Interviewer: The surface this binder covers lies on an HTH araC/xylS-type domain-containing protein from Cecembia lonarensis.

The target sequence is: MVSPIVMDYLDFNQRRIAHIHRLLFLEKKYLDPDFDLASLSAELGVKVEQLEGLIFSIYRKSFVGLIRQLRVEALFNAIPLQQPIADKETFAKQFGFESFEEMEENYYIEMNQAFPKF

The starting minibinder, 93 residues long, is: MSLPEEAEEVIEELEKKEGGSSSEAVPYIKALAKFSKDNELAREMLEIILEILKEILKGKGKFGFRFFLRALYSFIQAVVETFAKLEEKKEEE

Predicted complex (target, then binder):
């Protein structure tokens, strides 16, 4: 968050929401394949169970579902701009997936369509 | 571009994407913009909120921008309510 003074005026939950929004939308931490619930829990100083509940209350999704959606959205936005994929594994990691196979599976889940062949 | 002009551009884009029914976010953005004229903290928060909204509005995916806007509504509302309370307290003094 930009200003510590503004953070002091927000209540406990609003401070956590602000921190989550910064990590997801400004820093785009979901593009890191190592970003997971445990690391977010540690950064926010809340227990994993409480974090999962907070995420559901904000986004109406599990953490895994939220991160999948964000990663697939980034992938979808990049497809029209990409030339043929030379290194599939490096390409998949660019969007936070551990492998090209994982990327294709997550794309299918979110888009209800197979990932396009290039 | 000034912050008020930037806010107006974001509002116009929200109204286009929601088909002119953008009642959930636009009133809060407008209220925060009014607070930002005389309050440096409100201006800083508006800058952050506009930056986030611009990133969300770039999205081309099937899910659209509404999923991400909903995630921001309670945060934007809480920020606006905080500054509204500060303005009420200032007037009482």
């Amino acid at each position: 968050m930009v200003s510590p003074i503004v953070m002091d005026y927000l209540d406990f939950n609003q401070r956590r929401i602000a921190h989550i929004h910064r990590l997801l939308f400004l820093e785009k931490k979901y593009l890191d394949p190592d970003f997971d619930l445990a690391s977010l829990s540690a950064e926010l100083g809340v227990k994993v169970e409480q974090l999962e509940g907070l995420i559901f209350s904000i986004y109406r999704k599990s953490f895994v579902g939220l991160i999948r959606q964000l990663r697939v959205e980034a992938l979808f936005n990049a497809i029209p701009l990409q030339q043929p994929i030379a290194d599939k594994e490096t390409f998949a990691k660019q969007f936070g997936f551990e492998s090209f196979e994982e990327m294709e599976e997550n794309y299918y889940i979110e888009m209800n369509q197979a990932f396009p062949k290039f | 571009m000034s912050l008020p002009e930037e806010a107006e551009e974001v509002i116009e884009e929200l109204e286009k994407k929601e088909g002119g029914s953008s009642s959930e976010a636009v009133p809060y953005i407008k209220a925060l913009a009014k607070f930002s004229k005389d309050n440096e903290l409100a201006r800083e928060m508006l800058e952050i909120i506009l930056e986030i909204l611009k990133e969300i509005l770039k999205g081309k995916g099937k899910f659209g921008f509404r999923f991400f806007l909903r995630a921001l509504y309670s945060f934007i509302q809480a920020v606006v309510e905080t500054f509204a309370k500060l303005e009420e307290k200032k007037e009482e003094e």

What is that surface like?

Designer: It is mostly helical, with some loops, and mixes hydrophobic side chains with polar and charged ones. Every structure and outcome here is computed, with no experiment behind it. Each mutant is made from the best design so far, the incumbent, and compared with it.

Interviewer: In your opinion, does I48F push predicted affinity up or down?

Designer: Up, and this mutant becomes the incumbent. The starting design has no reliable placement on the target. Now F48, in the binder's third helix, lies against target V2, A18, R22 and L26. The broad ring probably spans that patch better than isoleucine can.

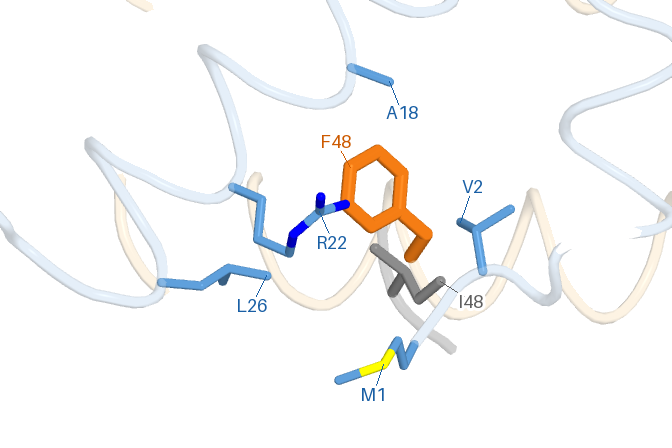
I48F beside target V2, A18, R22 and L26, with the old side chain gray, the new one orange and target residues blue. Throughout, dashed lines are the polar contacts of just the one model drawn; the discussion ignores those that don't recur across predictions.

Interviewer: How should F48E rank against the incumbent?

Designer: Below it in predicted binding. Glutamate forms a salt bridge with target R22 but gives up the ring's packing. Although binder K62 picks up target M111, the charge pair seems a poor trade for hydrophobic coverage.

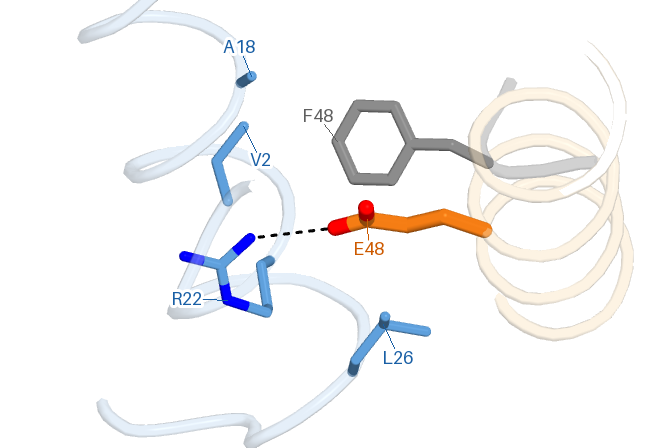
F48E with target V2, A18, R22 and L26.

Interviewer: If we make E55L, do we lose affinity?

Designer: Yes, predicted affinity falls sharply. E55, also in the binder's third helix, forms a salt bridge with target K28. Leucine cannot, and the mutant has no convincing binding mode, which suggests that the pair helps position the binder.

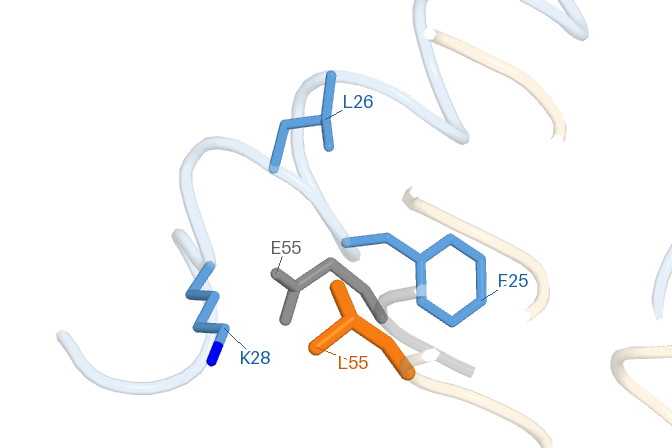
E55L near target F25, L26 and K28.

Interviewer: Is F48M predicted to strengthen or weaken binding?

Designer: Neither; it stays about the same, and we keep F48. Of the ring's target partners, methionine retains only A18, and packing on target N77 and Q14 disappears elsewhere. The contacts don't explain why this costs so little.

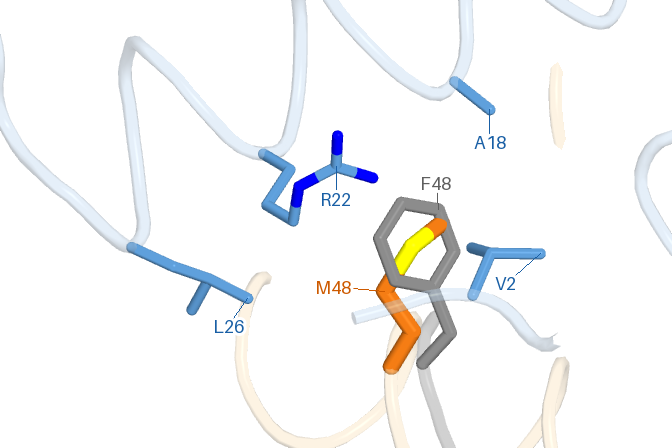
F48M among target V2, A18, R22 and L26.

Interviewer: Up, down or flat: how does K60N affect modelled binding?

Designer: Flat, so K60 stays. This binder loop lysine rests against target N77 and hydrogen-bonds to it through the backbone. Asparagine leans on target F76 instead. Its loop neighbours gain target M111 and V72 while binder F75 loses target H21, so the changes may cancel.

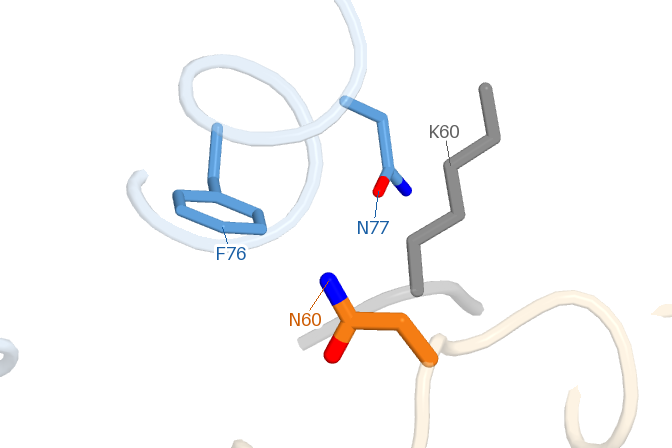
K60N with target F76 and N77.

Interviewer: What is your best estimate for E51I/F67Y/A71L: does it strengthen, weaken or preserve binding?

Designer: It weakens it greatly, by this prediction, leaving no dependable pose. In the incumbent, E51 touches target L26. In the binder's fourth helix, F67 meets target Y59 and K61, and A71 sits against target I58 and Y59. Larger side chains might crowd that area, but this mutant alone cannot assign blame.

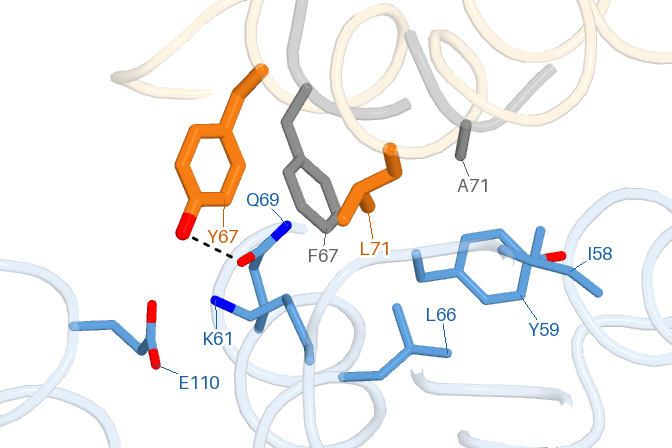
F67Y/A71L near target I58, Y59, K61, L66 and Q69.

Interviewer: Would you expect I52H to push affinity up or down?

Designer: Far down, in the prediction. Binder I52, in the third helix, nestles against target H21, F25 and L26. With histidine, no trustworthy complex emerges. A polar ring probably suits this largely greasy spot poorly.

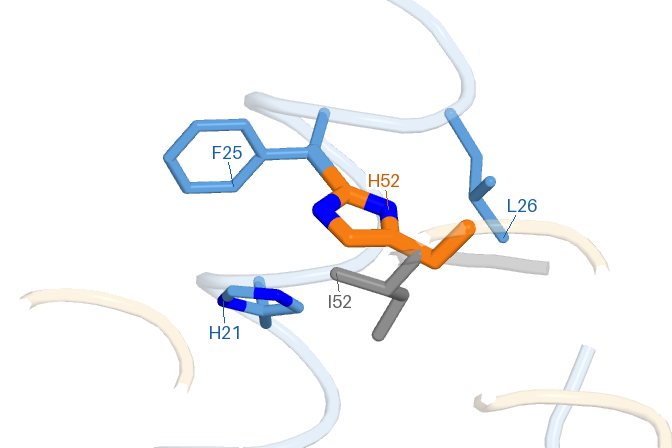
I52H beside target H21, F25 and L26.

Interviewer: Where does F48Y rank against the incumbent?

Designer: Below it, as modelled. Tyrosine still lies against target V2, R22 and L26, and hydrogen-bonds to the backbone of A18 and R22. But packing on A18 goes, binder I52 and F75 both lose target H21, and binder L41 loses target Y9. Accommodating the hydroxyl may shift the surrounding interface.

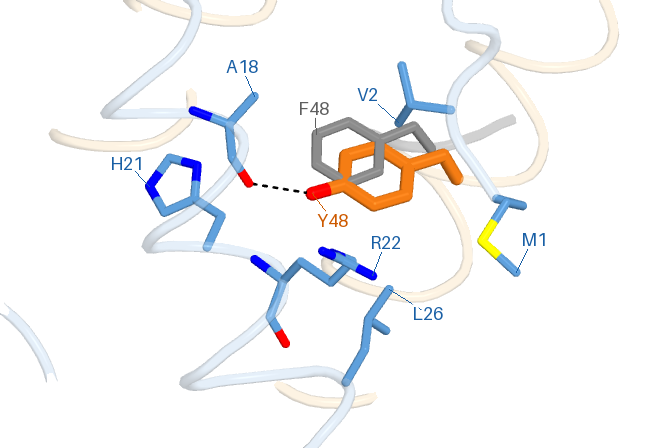
F48Y with target V2, A18, H21, R22 and L26.

Interviewer: Do we lose affinity with E44Q/K60R/F75Y?

Designer: No, predicted affinity is roughly kept, and the incumbent stays. In the binder's third helix, Q44 drops the glutamate's hydrogen bonds to target S3 and its contact with V6. Binder R60 keeps the backbone bond to target N77 and adds F76. On the fourth helix, Y75 retains target I17, A18 and H21 and reaches Q14. With some packing lost elsewhere, gains and losses may balance.

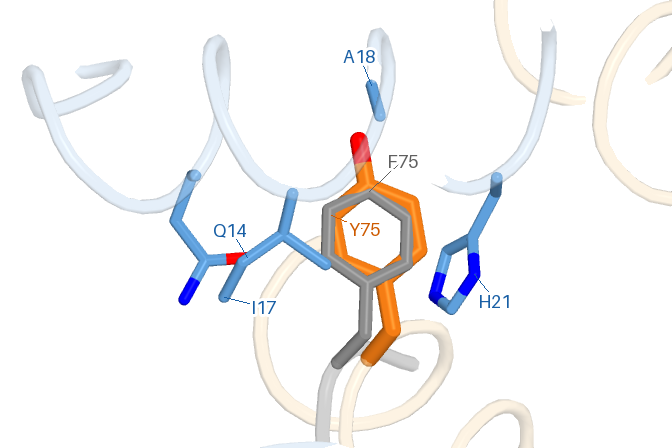
F75Y among target Q14, I17, A18 and H21.

Interviewer: Is F68Y expected to strengthen or weaken binding?

Designer: It is predicted to strengthen it, and we carry it forward. This ring on the binder's fourth helix keeps its place against target F25 and L70, while gaining contact with E73 and hydrogen bonds to Q69 and E73. The hydroxyl appears to find polar partners without sacrificing packing.

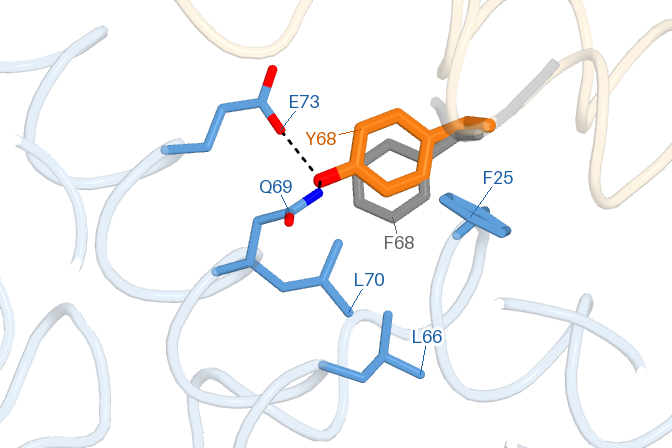
F68Y beside target F25, Q69, L70 and E73.

Interviewer: Up, down or flat for F48I/I52V/R66K?

Designer: Predicted binding goes down. Binder I48 only grazes target R22, whereas V52 retains target H21, F25 and L26. Loop position 66 has no lasting contact either way, and binder T82 gains a hydrogen bond to target Q14. I suspect the lost ring, since isoleucine also fares worse there in the starting design, though the other mutations may contribute.

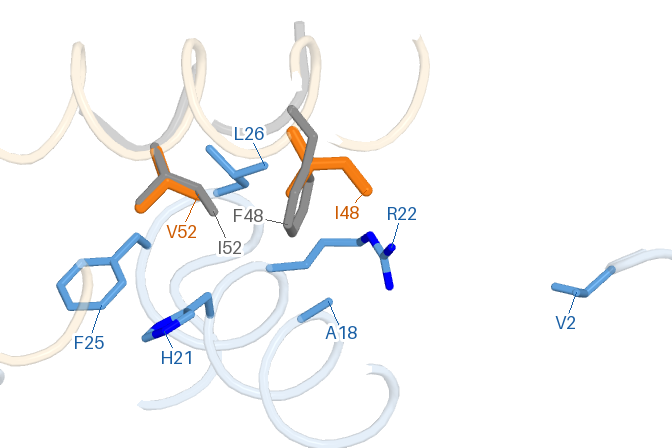
F48I/I52V with target V2, A18, H21, R22, F25 and L26.

Interviewer: By your estimate, does I52T/I56T/K62R strengthen, weaken or preserve binding?

Designer: It weakens predicted binding severely, and the binder cannot be placed with confidence. The incumbent's I52 and I56, a helical turn apart, both cover target F25, while its loop residue K62 touches target M111 and hydrogen-bonds to that backbone. Smaller, more polar threonines plausibly cover F25 poorly, but their effect cannot be separated from K62R.

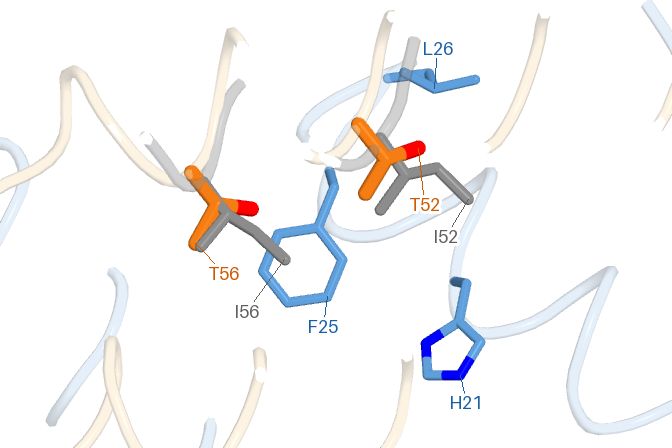
I52T/I56T laid onto the incumbent's pose, with target H21, F25 and L26.

Interviewer: Which way do you think L41E pushes affinity?

Designer: Up, as computed, making a new incumbent. L41, in the binder's third helix, lies against target I5, V6 and Y9. Glutamate keeps only Y9 but adds a backbone hydrogen bond to it. A polar residue may suit this edge of the site, though a backbone bond doesn't directly explain a side-chain preference.

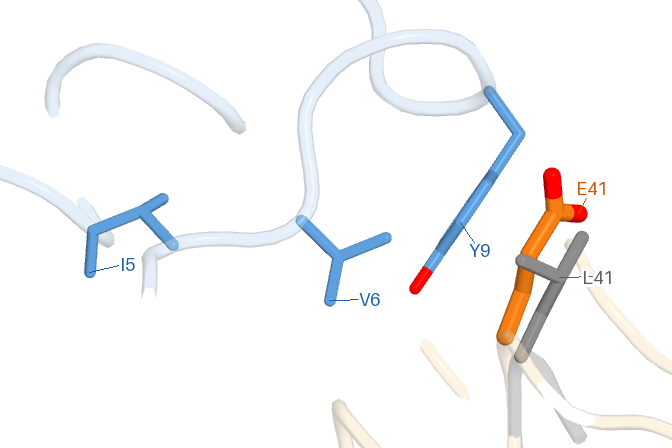
L41E near target I5, V6 and Y9.

Interviewer: How should G64L be ranked against that incumbent?

Designer: Below it in predicted binding. The binder's loop glycine just brushes target E73, and leucine merely brushes Q69. Binder K60 gains contacts with target N77, but K62 and F63 lose target M111 and Q69, respectively. Glycine may permit a loop shape that leucine disfavors.

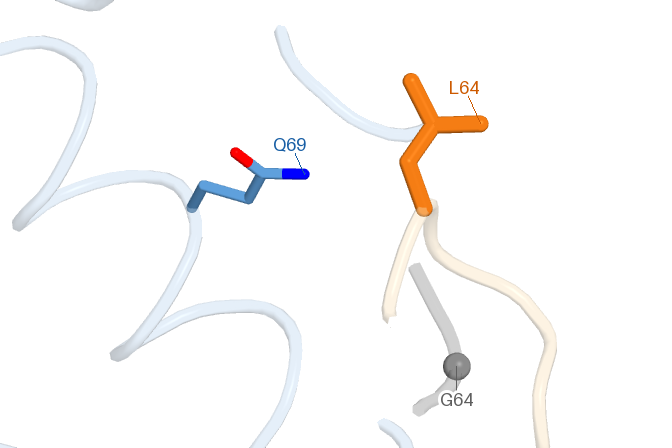
G64L beside target Q69, with the old binder laid onto the new pose.

Interviewer: If we make A71L alone, do we lose affinity?

Designer: Yes, modelled affinity falls a long way. Leucine keeps target Y59 and gains a backbone hydrogen bond to H21, but loses I58, and binder F67 comes off target Y59. New contacts elsewhere don't compensate. The space probably suits a small residue, which could also account for the earlier triple mutant containing A71L.

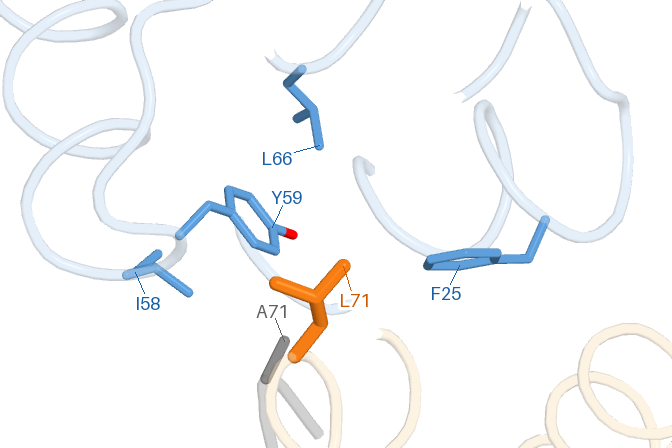
A71L among target F25, I58, Y59 and L66.

Interviewer: Is G61N/F67H/L72I predicted to strengthen or weaken binding?

Designer: Predicted to strengthen it, so all three mutations are kept. In the binder's loop, N61 gives up glycine's faint contacts with target E73, F76 and N77. Binder H67 leaves target Y59 and K61 and only skims Q69. On the fourth helix, I72 keeps target H21 and adds F25. Binder K60 and K62 gain target F76, and K60 bonds to target N77, while Y68 loses its bond to target Q69. The added packing may help, but no single mutation can take the credit.

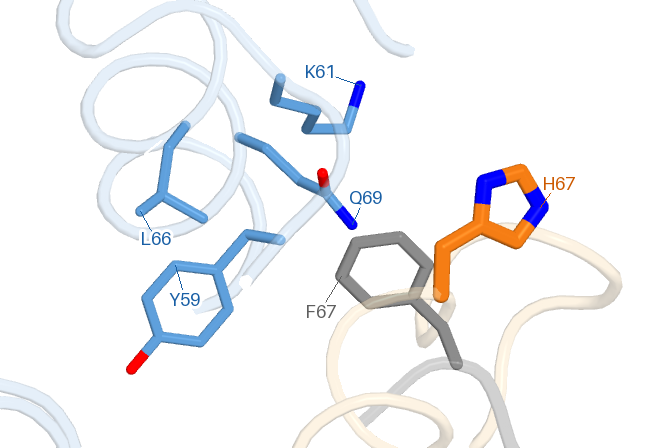
F67H with target Y59, K61, L66 and Q69.

Interviewer: Which design comes out best overall?

Designer: The one carrying L41E/I48F/G61N/F67H/F68Y/L72I. Its predicted binding is far better than the starting design's, and its interface is modelled with confidence.

Its sequence is: MSLPEEAEEVIEELEKKEGGSSSEAVPYIKALAKFSKDNEEAREMLEFILEILKEILKGKNKFGFRHYLRAIYSFIQAVVETFAKLEEKKEEE

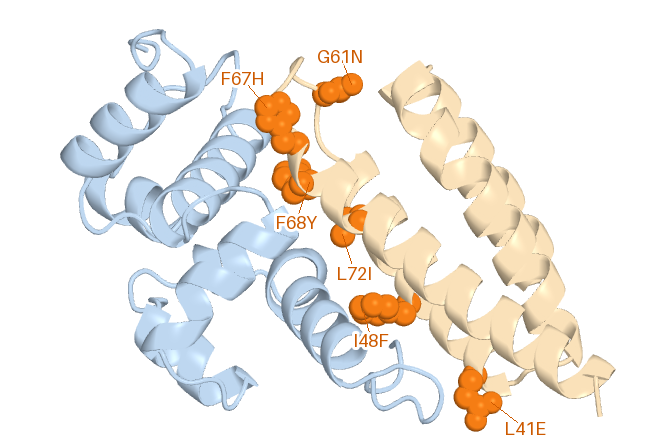
The final complex, with the target pale blue, the binder pale orange and side chains that differ from the start as orange spheres.

Interviewer: So what does this target want from a binder?

Designer: The predictions favor a hydrophobic centre over target A18, H21, F25 and L26. On the binder, that means phenylalanine at 48, with methionine tolerated, and isoleucine at 52, supported by I56, I72 and F75. Position 71 does better small, against target I58 and Y59.

Around that centre, they favor well-placed polar residues: binder E55 opposite target K28, binder Y68 bonding to target E73, and binder E41 beside target Y9. The binder's loop tolerates changes at 60 but prefers glycine to leucine at 64.

They argue against glutamate, tyrosine or isoleucine at 48, polar residues at 52, bulk at 71 and removing the charge at 55. An extra hydrogen bond or salt bridge seems a poor bargain when it costs packing at the centre.